# Shaping a minibinder for orotate phosphoribosyltransferase

Orotate phosphoribosyltransferase is an enzyme of pyrimidine biosynthesis, and this version comes from the Terrabacteria group. The binding site spans one face of a helix, a neighbouring strand and the surrounding loops. All the structures and binding effects here, however plausible, are computed predictions rather than measurements.

Target sequence: MEDTLRSMVGVRRGHFRLESGHHGDLWLDLDSLFHRPVRLRPMVESLARRIAGHGADMVCGPLSGGAFVAQMVALELDIEFCHTERTEAPQGDGLYSARYRLPRGVSVRGRRVAVVDDVINAGSAVRSTLTALRTGQADPVAIGALLTLGTPASALAADQGIALEAVGRLDNTLWEPQDCPLCAAGEALQDLVVHDSDAG

Starting minibinder, 79 residues: GLSPEQMRIVRVGASEMEEAVRENPDNRDLSADQMVDIAFELAALAYKNPAAGEEVLANRPEYKAALREELKRQLGIED

Predicted starting complex, target first:
Amino acid sequence: MEDTLRSMVGVRRGHFRLESGHHGDLWLDLDSLFHRPVRLRPMVESLARRIAGHGADMVCGPLSGGAFVAQMVALELDIEFCHTERTEAPQGDGLYSARYRLPRGVSVRGRRVAVVDDVINAGSAVRSTLTALRTGQADPVAIGALLTLGTPASALAADQGIALEAVGRLDNTLWEPQDCPLCAAGEALQDLVVHDSDAG
Amino acid sequence: GLSPEQMRIVRVGASEMEEAVRENPDNRDLSADQMVDIAFELAALAYKNPAAGEEVLANRPEYKAALREELKRQLGIED
């Protein structure tokens, strides 16, 4: 399963700033898989089976790739789906990197929710989605992913007291910006987050 | 106590919880402990610098105590 995923995704090594604000040396290109979702079907079926035992009555995933996978899992389990969407901090504060919120008019109160992402690296989108659900008085019961990178997903799940269900795992390295050896070596940083925060 | 920078983070988390109550009246049913827990997660998410978020998570009791006091001021929650 891991080798199949690795052969299907575009893996790039370099110097990247991630949505979490960490620096990393690995980026994955999943666009080709989402263009032809039949290629994801075996992985989605595997993930759905892993999630099935947790009693979820809804699957939630952060836009974009997380929501795509979450919707496919919800279809496989024949349960409801919702998504979270990225927002930015109010101007003048400067503290937020990225925040995910439920769309207006969506109620999750009292729902048991499996949170699903396509790939979990630092886990910031998943953590933000979990917080949005708890603010909406839902009960997150599991975290699911096609692929986890390194250990942050496991640490997040343990911190939240819920299960992690992943189809595959790849090793990677994350650094805080001040500890990044690629910065120290002078390598150009590629920003995987919105470049112009003022354009937002 | 927390530094002025840390207290700014506390106020951000508390303000996000206040907004959640204002936007959804059903959130008035949340207990003080639940509101503190949610506000703590919101404070931990309030970073462009991941080291600051990790610092919040590493100092949960101190941040939760400050958030409880701040939520008393902003929302009138009970001890």

Each mutant is made from, and compared with, the parent sequence, meaning the best design so far. Replacements are always in the binder, and they carry forward only when the mutant beats its parent.

## The binder's second helix and its flanks

Is predicted binding preserved, improved or reduced following p.Leu42Asp + p.Glu78Lys?

Result: Greatly reduced. In the parent, Leu42 on the second helix rests against target Thr131, while the loop residue Glu78 has no steady partner. The mutant cannot be placed reliably on the target. Burying a charge at 42 is a likely cause, though the two replacements are not separated.

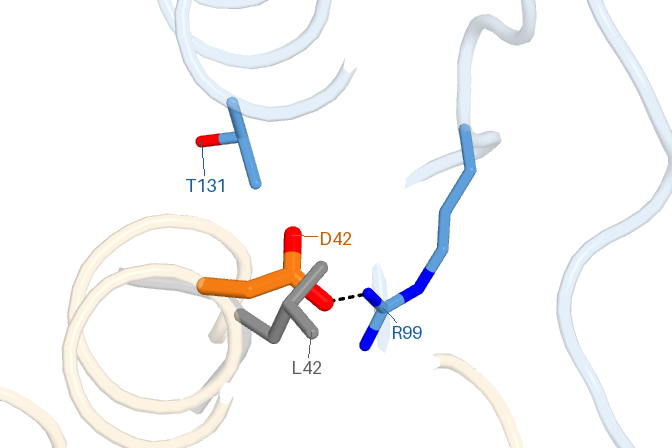
The p.Leu42Asp replacement, with the old side chain in gray, the new one in orange, and target Arg99 and Thr131 in blue. Throughout, dashed lines are the polar contacts of just the one model drawn; only those that persist from model to model count as bonds in the text.

How does modelled binding shift, if at all, with p.Asp26Lys + p.Asn27Leu?

Result: It shifts far downward. In the loop before the second helix, binder Asp26 forms a salt bridge with target Arg109, and Asn27 hydrogen-bonds to target Gln137. Lysine reverses the charge and leucine removes the polar group, which may explain why no convincing complex emerges.

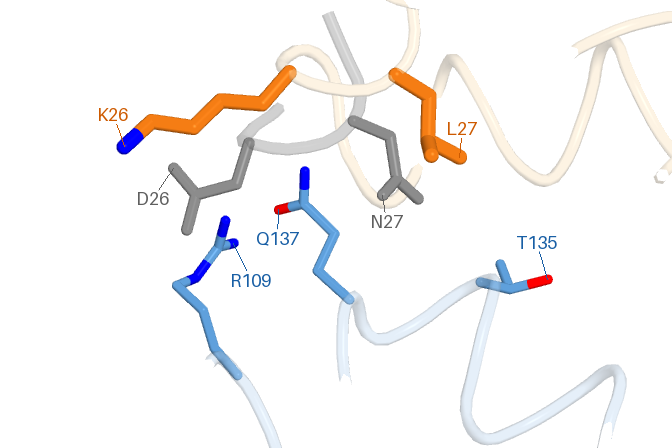
The p.Asp26Lys + p.Asn27Leu pair beside target Arg109, Thr135 and Gln137.

Can p.Leu45Arg + p.Ala51Ile be regarded as beneficial for engaging the target?

Result: No, it is predicted to be highly detrimental. Binder Leu45 nestles among target Arg99, Arg127, Ser128 and Thr131, whereas Ala51 on the third helix only grazes target Glu176 and Gln178. The mutant has no dependable binding mode, plausibly because it puts an arginine between positive target side chains.

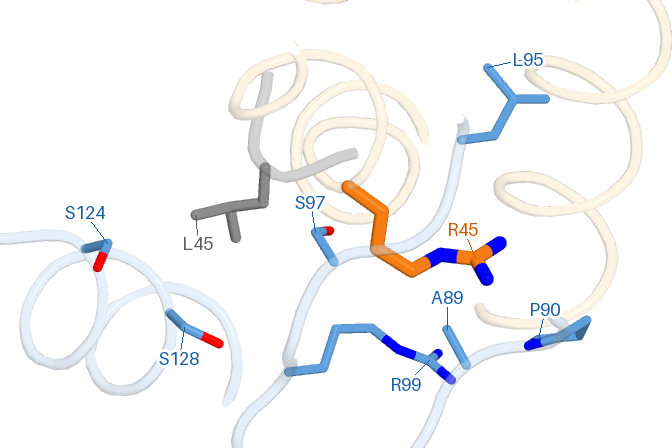
The p.Leu45Arg site near target Ser97, Arg99, Ser124 and Ser128.

## Around target Tyr96 and the nearby helix

Does p.Val12Met + p.Leu42Phe improve or worsen predicted binding?

Result: It improves it greatly, and this mutant becomes the parent sequence. On the first helix, Met12 lies against target Tyr96, as valine does. Phe42 keeps the contact with target Thr131 and also reaches Arg99. Larger nonpolar side chains may fill the interface better, even though binder Asp26 loses its bridge to target Arg109 and binder Ala46 leaves Tyr96.

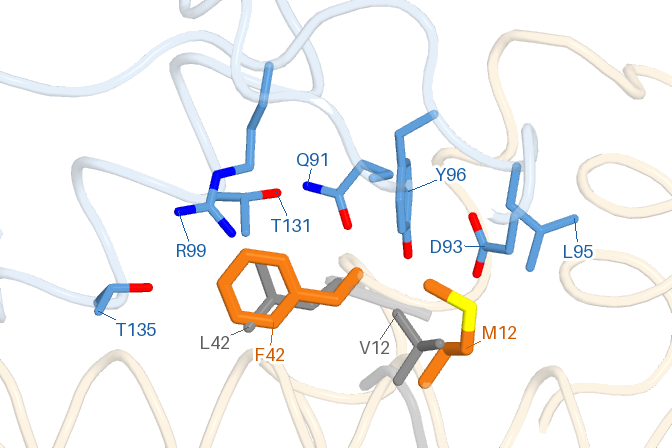
The p.Val12Met + p.Leu42Phe pair with target Leu95, Tyr96, Arg99 and Thr131.

Is computed binding preserved, improved or reduced following p.Met12Asn?

Result: Reduced. Asn12 trades packing against target Tyr96 for a hydrogen bond to it and a contact with Leu95. Binder Asp26 and Asn27 also regain their links to target Arg109 and Gln137. These polar gains apparently do not repay the loss of methionine's nonpolar surface.

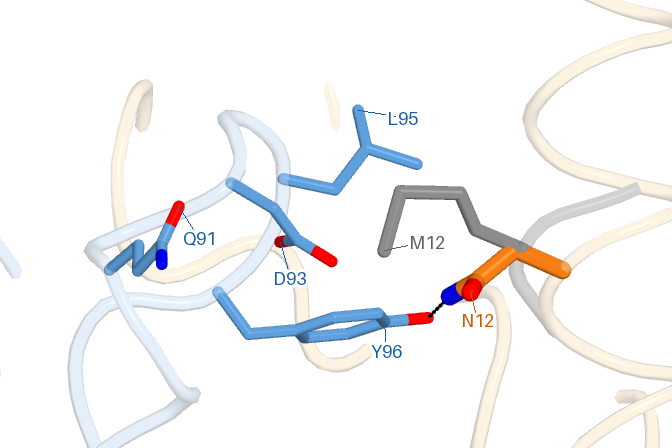
The p.Met12Asn site beside target Gln91, Asp93, Leu95 and Tyr96.

Which way, if any, does predicted binding move with p.Ala51Asn + p.Glu54His?

Result: Sharply downward. On the third helix, Ala51 skims target Glu176 and Gln178, while Glu54 hydrogen-bonds to target His22 but sits near the like-charged Glu176. The mutant finds no trustworthy placement, a larger effect than these modest contacts explain.

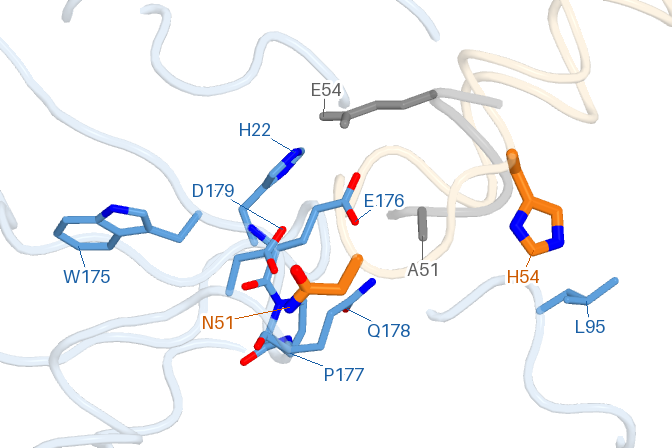
The p.Ala51Asn + p.Glu54His mutant laid onto the parent's pose, near target His22, Glu176 and Gln178.

Can p.Leu45Arg on its own be considered beneficial?

Result: No, it is severely detrimental to modelled binding. In this parent, Leu45 touches target Tyr96, Arg127 and Ser128. Arginine here is enough to leave the complex unresolved without any change at 51, probably because the spot cannot accommodate a long, charged side chain.

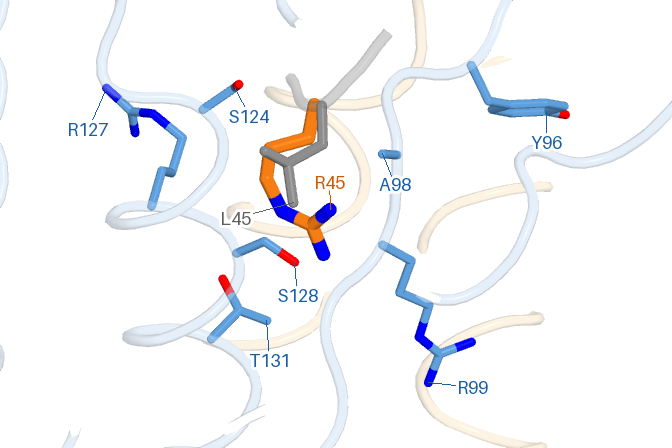
The p.Leu45Arg site among target Tyr96, Arg99, Arg127 and Ser128.

Is p.Ala44Val + p.Tyr47Gln expected to improve or worsen binding?

Result: It improves predicted binding, and both replacements join the parent sequence. Val44 on the second helix leans on target Arg127, where alanine has no steady contact. In the next loop, Gln47 gives up tyrosine's packing against target Ser97, Ala98 and Ser124, and merely brushes Tyr96 and Ser97. Binder Asp26 and Asn27 reconnect with target Arg109 and Gln137, while binder Ile38 leaves target Thr135. Neither replacement can claim the gain alone.

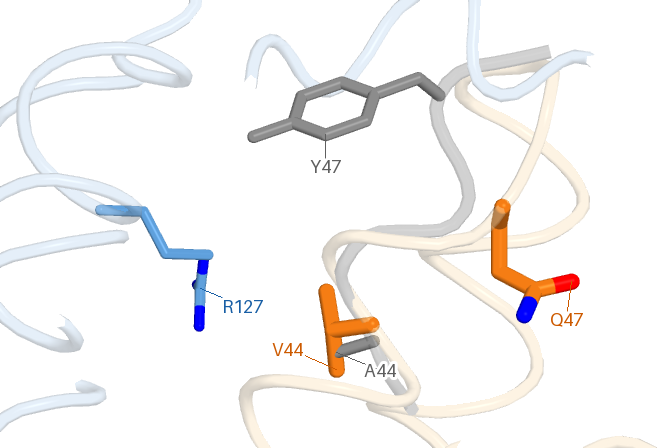
The p.Ala44Val + p.Tyr47Gln pair with target Arg127, the old binder laid onto the new pose.

## The target's arginines and helix face

Is predicted binding preserved, improved or reduced after p.Asp29Glu + p.Leu57Arg?

Result: Reduced. Glu29 keeps the loop's salt bridge to target Arg109. On the third helix, however, leucine's packing against target Arg127 gives way to a positive charge beside that arginine, so repulsion is the likelier culprit.

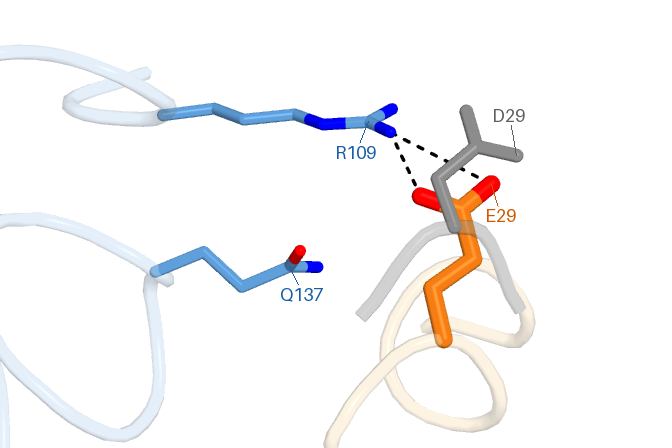
The p.Asp29Glu site with target Arg109 and Gln137.

How does computed binding shift, if at all, with p.Asp29Ser + p.Lys48Arg?

Result: It shifts downward. Ser29 hydrogen-bonds to target Gln137, but target Arg109 loses its bridges to binder positions 29 and 26. Binder Leu45 also drops a backbone hydrogen bond to target Ser97. Loop position 48 makes only glancing contact either way, which points toward the lost charge pairing as the main cost.

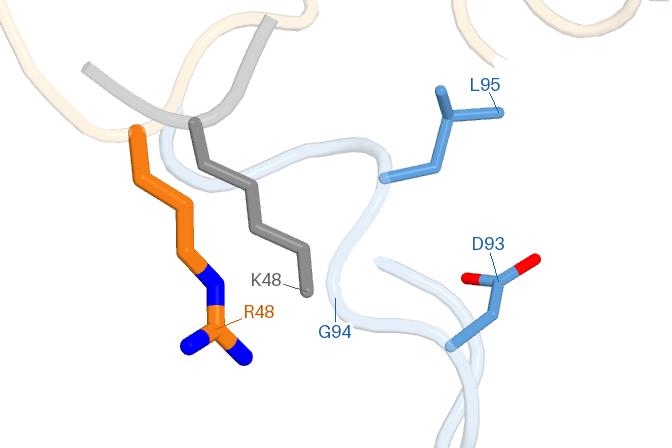
The p.Lys48Arg site beside target Asp93, Gly94 and Leu95.

Can p.Ile38Tyr + p.Glu41Lys be called beneficial for target engagement?

Result: No, it is predicted to be strongly detrimental. On the second helix, Ile38 meets target Arg134, while Glu41 bridges to target Arg127, touches Thr131 and hydrogen-bonds to Gln160. No reliable complex appears for the mutant. Lysine probably repels Arg127, despite the acidic target Asp159 nearby, and tyrosine's bulk may contribute.

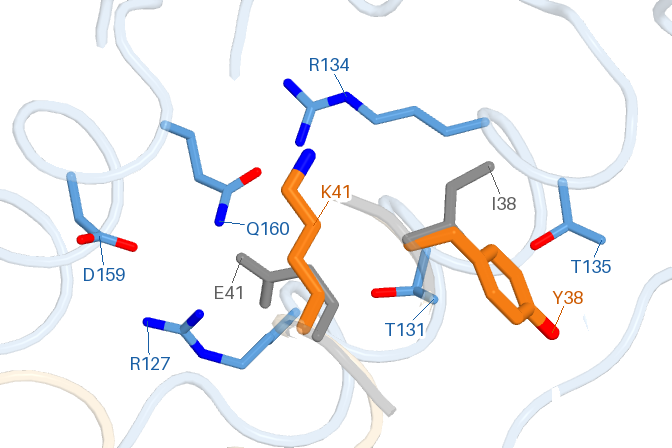
The p.Ile38Tyr + p.Glu41Lys mutant laid onto the parent's pose, facing target Arg127, Arg134, Asp159 and Gln160.

Does p.Phe42Lys + p.Arg60Lys improve or worsen modelled binding?

Result: It worsens it greatly. Lys60 on the third helix retains arginine's salt bridge to target Asp159, but Lys42 only grazes target Thr131, where phenylalanine packs. The binder shifts, and Leu45 loses its backbone bond to target Ser97. Together with the aspartate mutant, this suggests that charge of either sign suits position 42 poorly.

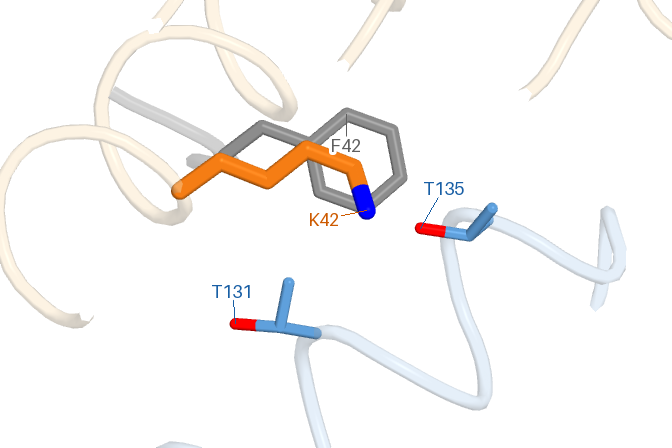
The p.Phe42Lys site next to target Thr131 and Thr135.

Is expected binding preserved, improved or reduced following p.Leu45Glu + p.Leu57Phe?

Result: Greatly reduced. Glu45 touches target Arg99 and hydrogen-bonds to Ser128, but loses leucine's packing along the target helix. Phe57 scarcely reaches target Arg127, the binder moves, and its Glu41 parts from target Gln160. Even with arginines nearby, position 45 seems to need nonpolar packing more than a complementary charge.

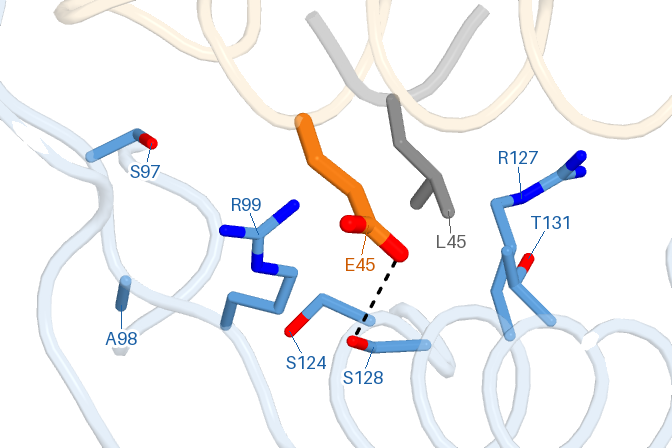
The p.Leu45Glu site among target Arg99, Arg127, Ser128 and Thr131.

What shift, if any, is predicted for binding with p.Ile38Tyr + p.Pro50Ile?

Result: A steep downward one. The parent's Ile38 rests on target Arg134, and Pro50 lightly touches target Tyr96. As with the earlier Tyr38 mutant, the bound arrangement is uncertain. Tyrosine may crowd the interface, or proline may help start the third helix, but neither is tested alone.

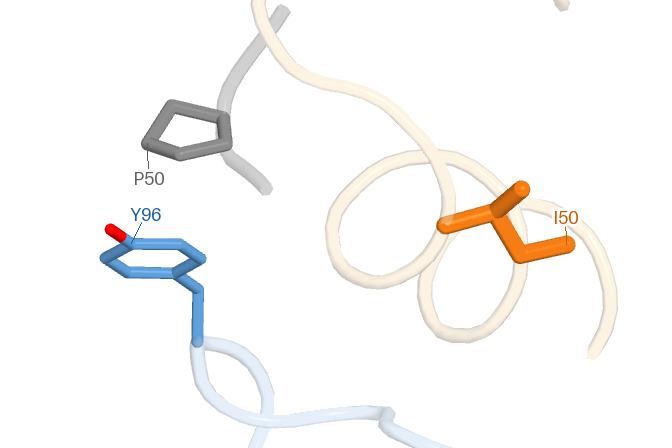
The p.Pro50Ile replacement laid onto the parent's pose, beside target Tyr96.

## The binder's first helix and connecting loops

Can p.Ala20Tyr + p.Val44Ile be regarded as beneficial?

Result: No, it is detrimental to predicted binding. Tyr20 on the first helix settles against target Thr135, which alanine hardly reaches, and Ile44 still meets target Arg127. Binder Ile38 and Leu45 gain contacts too, but Asp26 and Asn27 detach from target Arg109 and Gln137. The added bulk may cost the loop its hold.

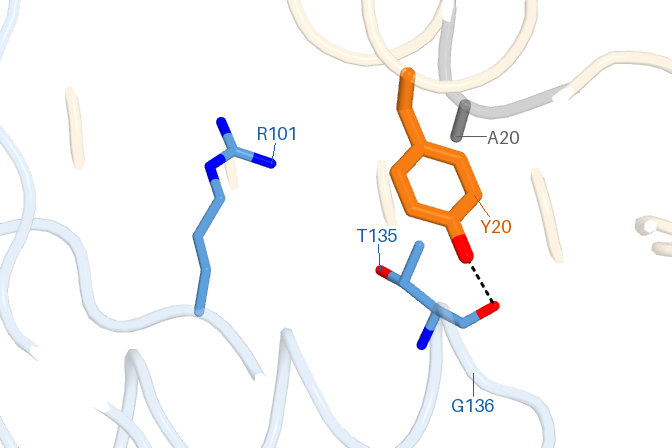
The p.Ala20Tyr site with target Arg101, Thr135 and Gly136.

Does p.Glu16Gln + p.Lys48His improve or worsen computed binding?

Result: It worsens it. His48 sits more closely against target Gly94 and Tyr96 than lysine does, but neutral Gln16 loses the first helix's salt bridge to target Arg99. That charge pair probably matters more than the added packing.

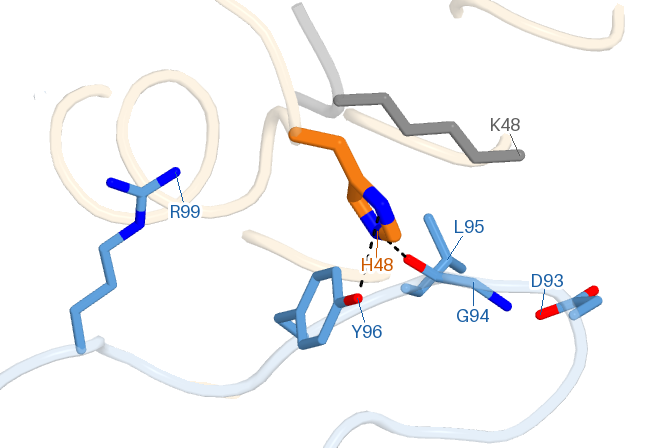
The p.Lys48His site near target Gly94, Tyr96 and Arg99.

Is predicted binding preserved, improved or reduced following p.Asn27Ala?

Result: Improved, and the replacement enters the parent sequence. Alanine gives up hydrogen bonds to target Gln137 and the Thr135 backbone. In return, binder Asp26 gains a hydrogen bond to target Ser107 and contact with Gly136, and binder Glu19 bridges to target Arg101. A smaller side chain may let its neighbours settle more favorably.

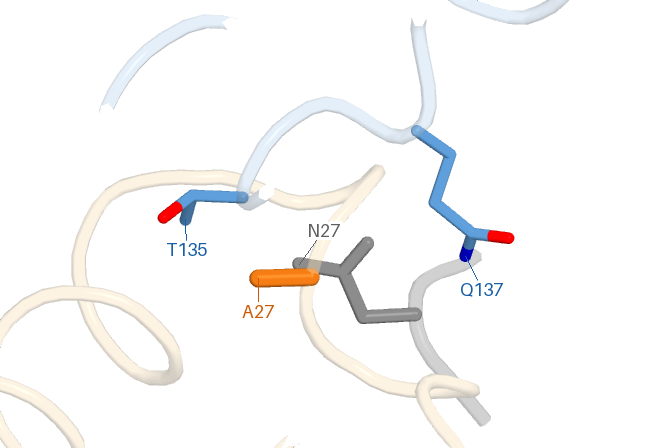
The p.Asn27Ala site beside target Thr135 and Gln137.

How does modelled binding shift, if at all, with p.Glu23Val + p.Gln47Ser?

Result: It doesn't shift appreciably, so the parent sequence stays. Val23 loses a salt bridge to target Arg101, perhaps tolerably because binder Glu16 and Glu19 also pair with that arginine in the parent. Position 47 stays at the margin, with serine just brushing target Gln91.

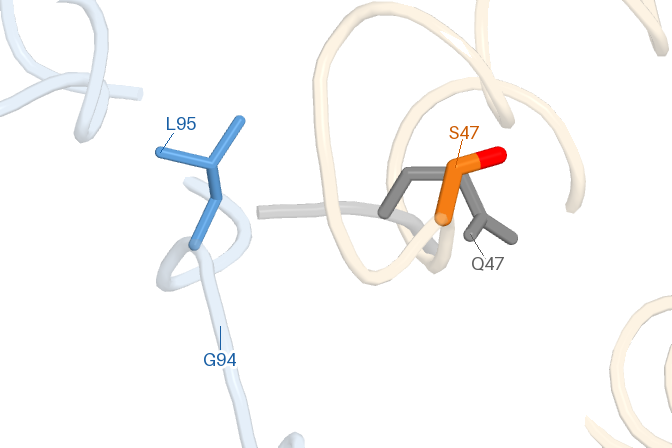
The p.Gln47Ser site near target Gly94 and Leu95.

## The whole interface

The best design overall carries p.Val12Met + p.Asn27Ala + p.Leu42Phe + p.Ala44Val + p.Tyr47Gln. Its predicted binding is far better than that of the start, and its interface is modelled with confidence.

Final sequence: GLSPEQMRIVRMGASEMEEAVRENPDARDLSADQMVDIAFEFAVLAQKNPAAGEEVLANRPEYKAALREELKRQLGIED

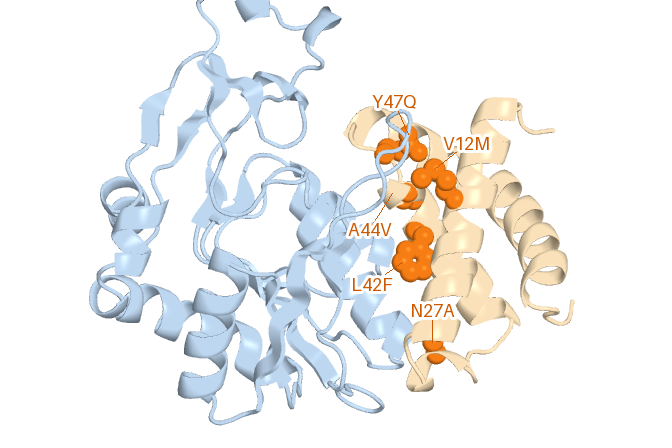
The final complex, with the target in pale blue, the binder in pale orange and side chains that differ from the start as orange spheres.

The predictions favor a nonpolar centre against target Arg99, Arg127, Ser128 and Thr131. Binder Leu45 has the most direct support, joined by Phe42, Val44 and Leu57, whose evidence comes from paired replacements. Beside the target's Leu95 and Tyr96, methionine at binder position 12 does better than asparagine.

Around that centre, they favor acidic binder residues facing the target's arginines: Glu16 toward Arg99 and Arg101, Asp26 and Asp29 toward Arg109, and Glu41 toward Arg127. A small alanine suits position 27, while positions 23 and 47 appear more forgiving.

They argue against charge at 42 or 45, positive side chains at 26, 41 or 57, and neutralizing 16 or 29. More tentatively, they discourage tyrosine at 20 or 38 and changes near the start of the third helix. On this target, an added contact appears to help only if the surrounding packing and charge pairs still fit.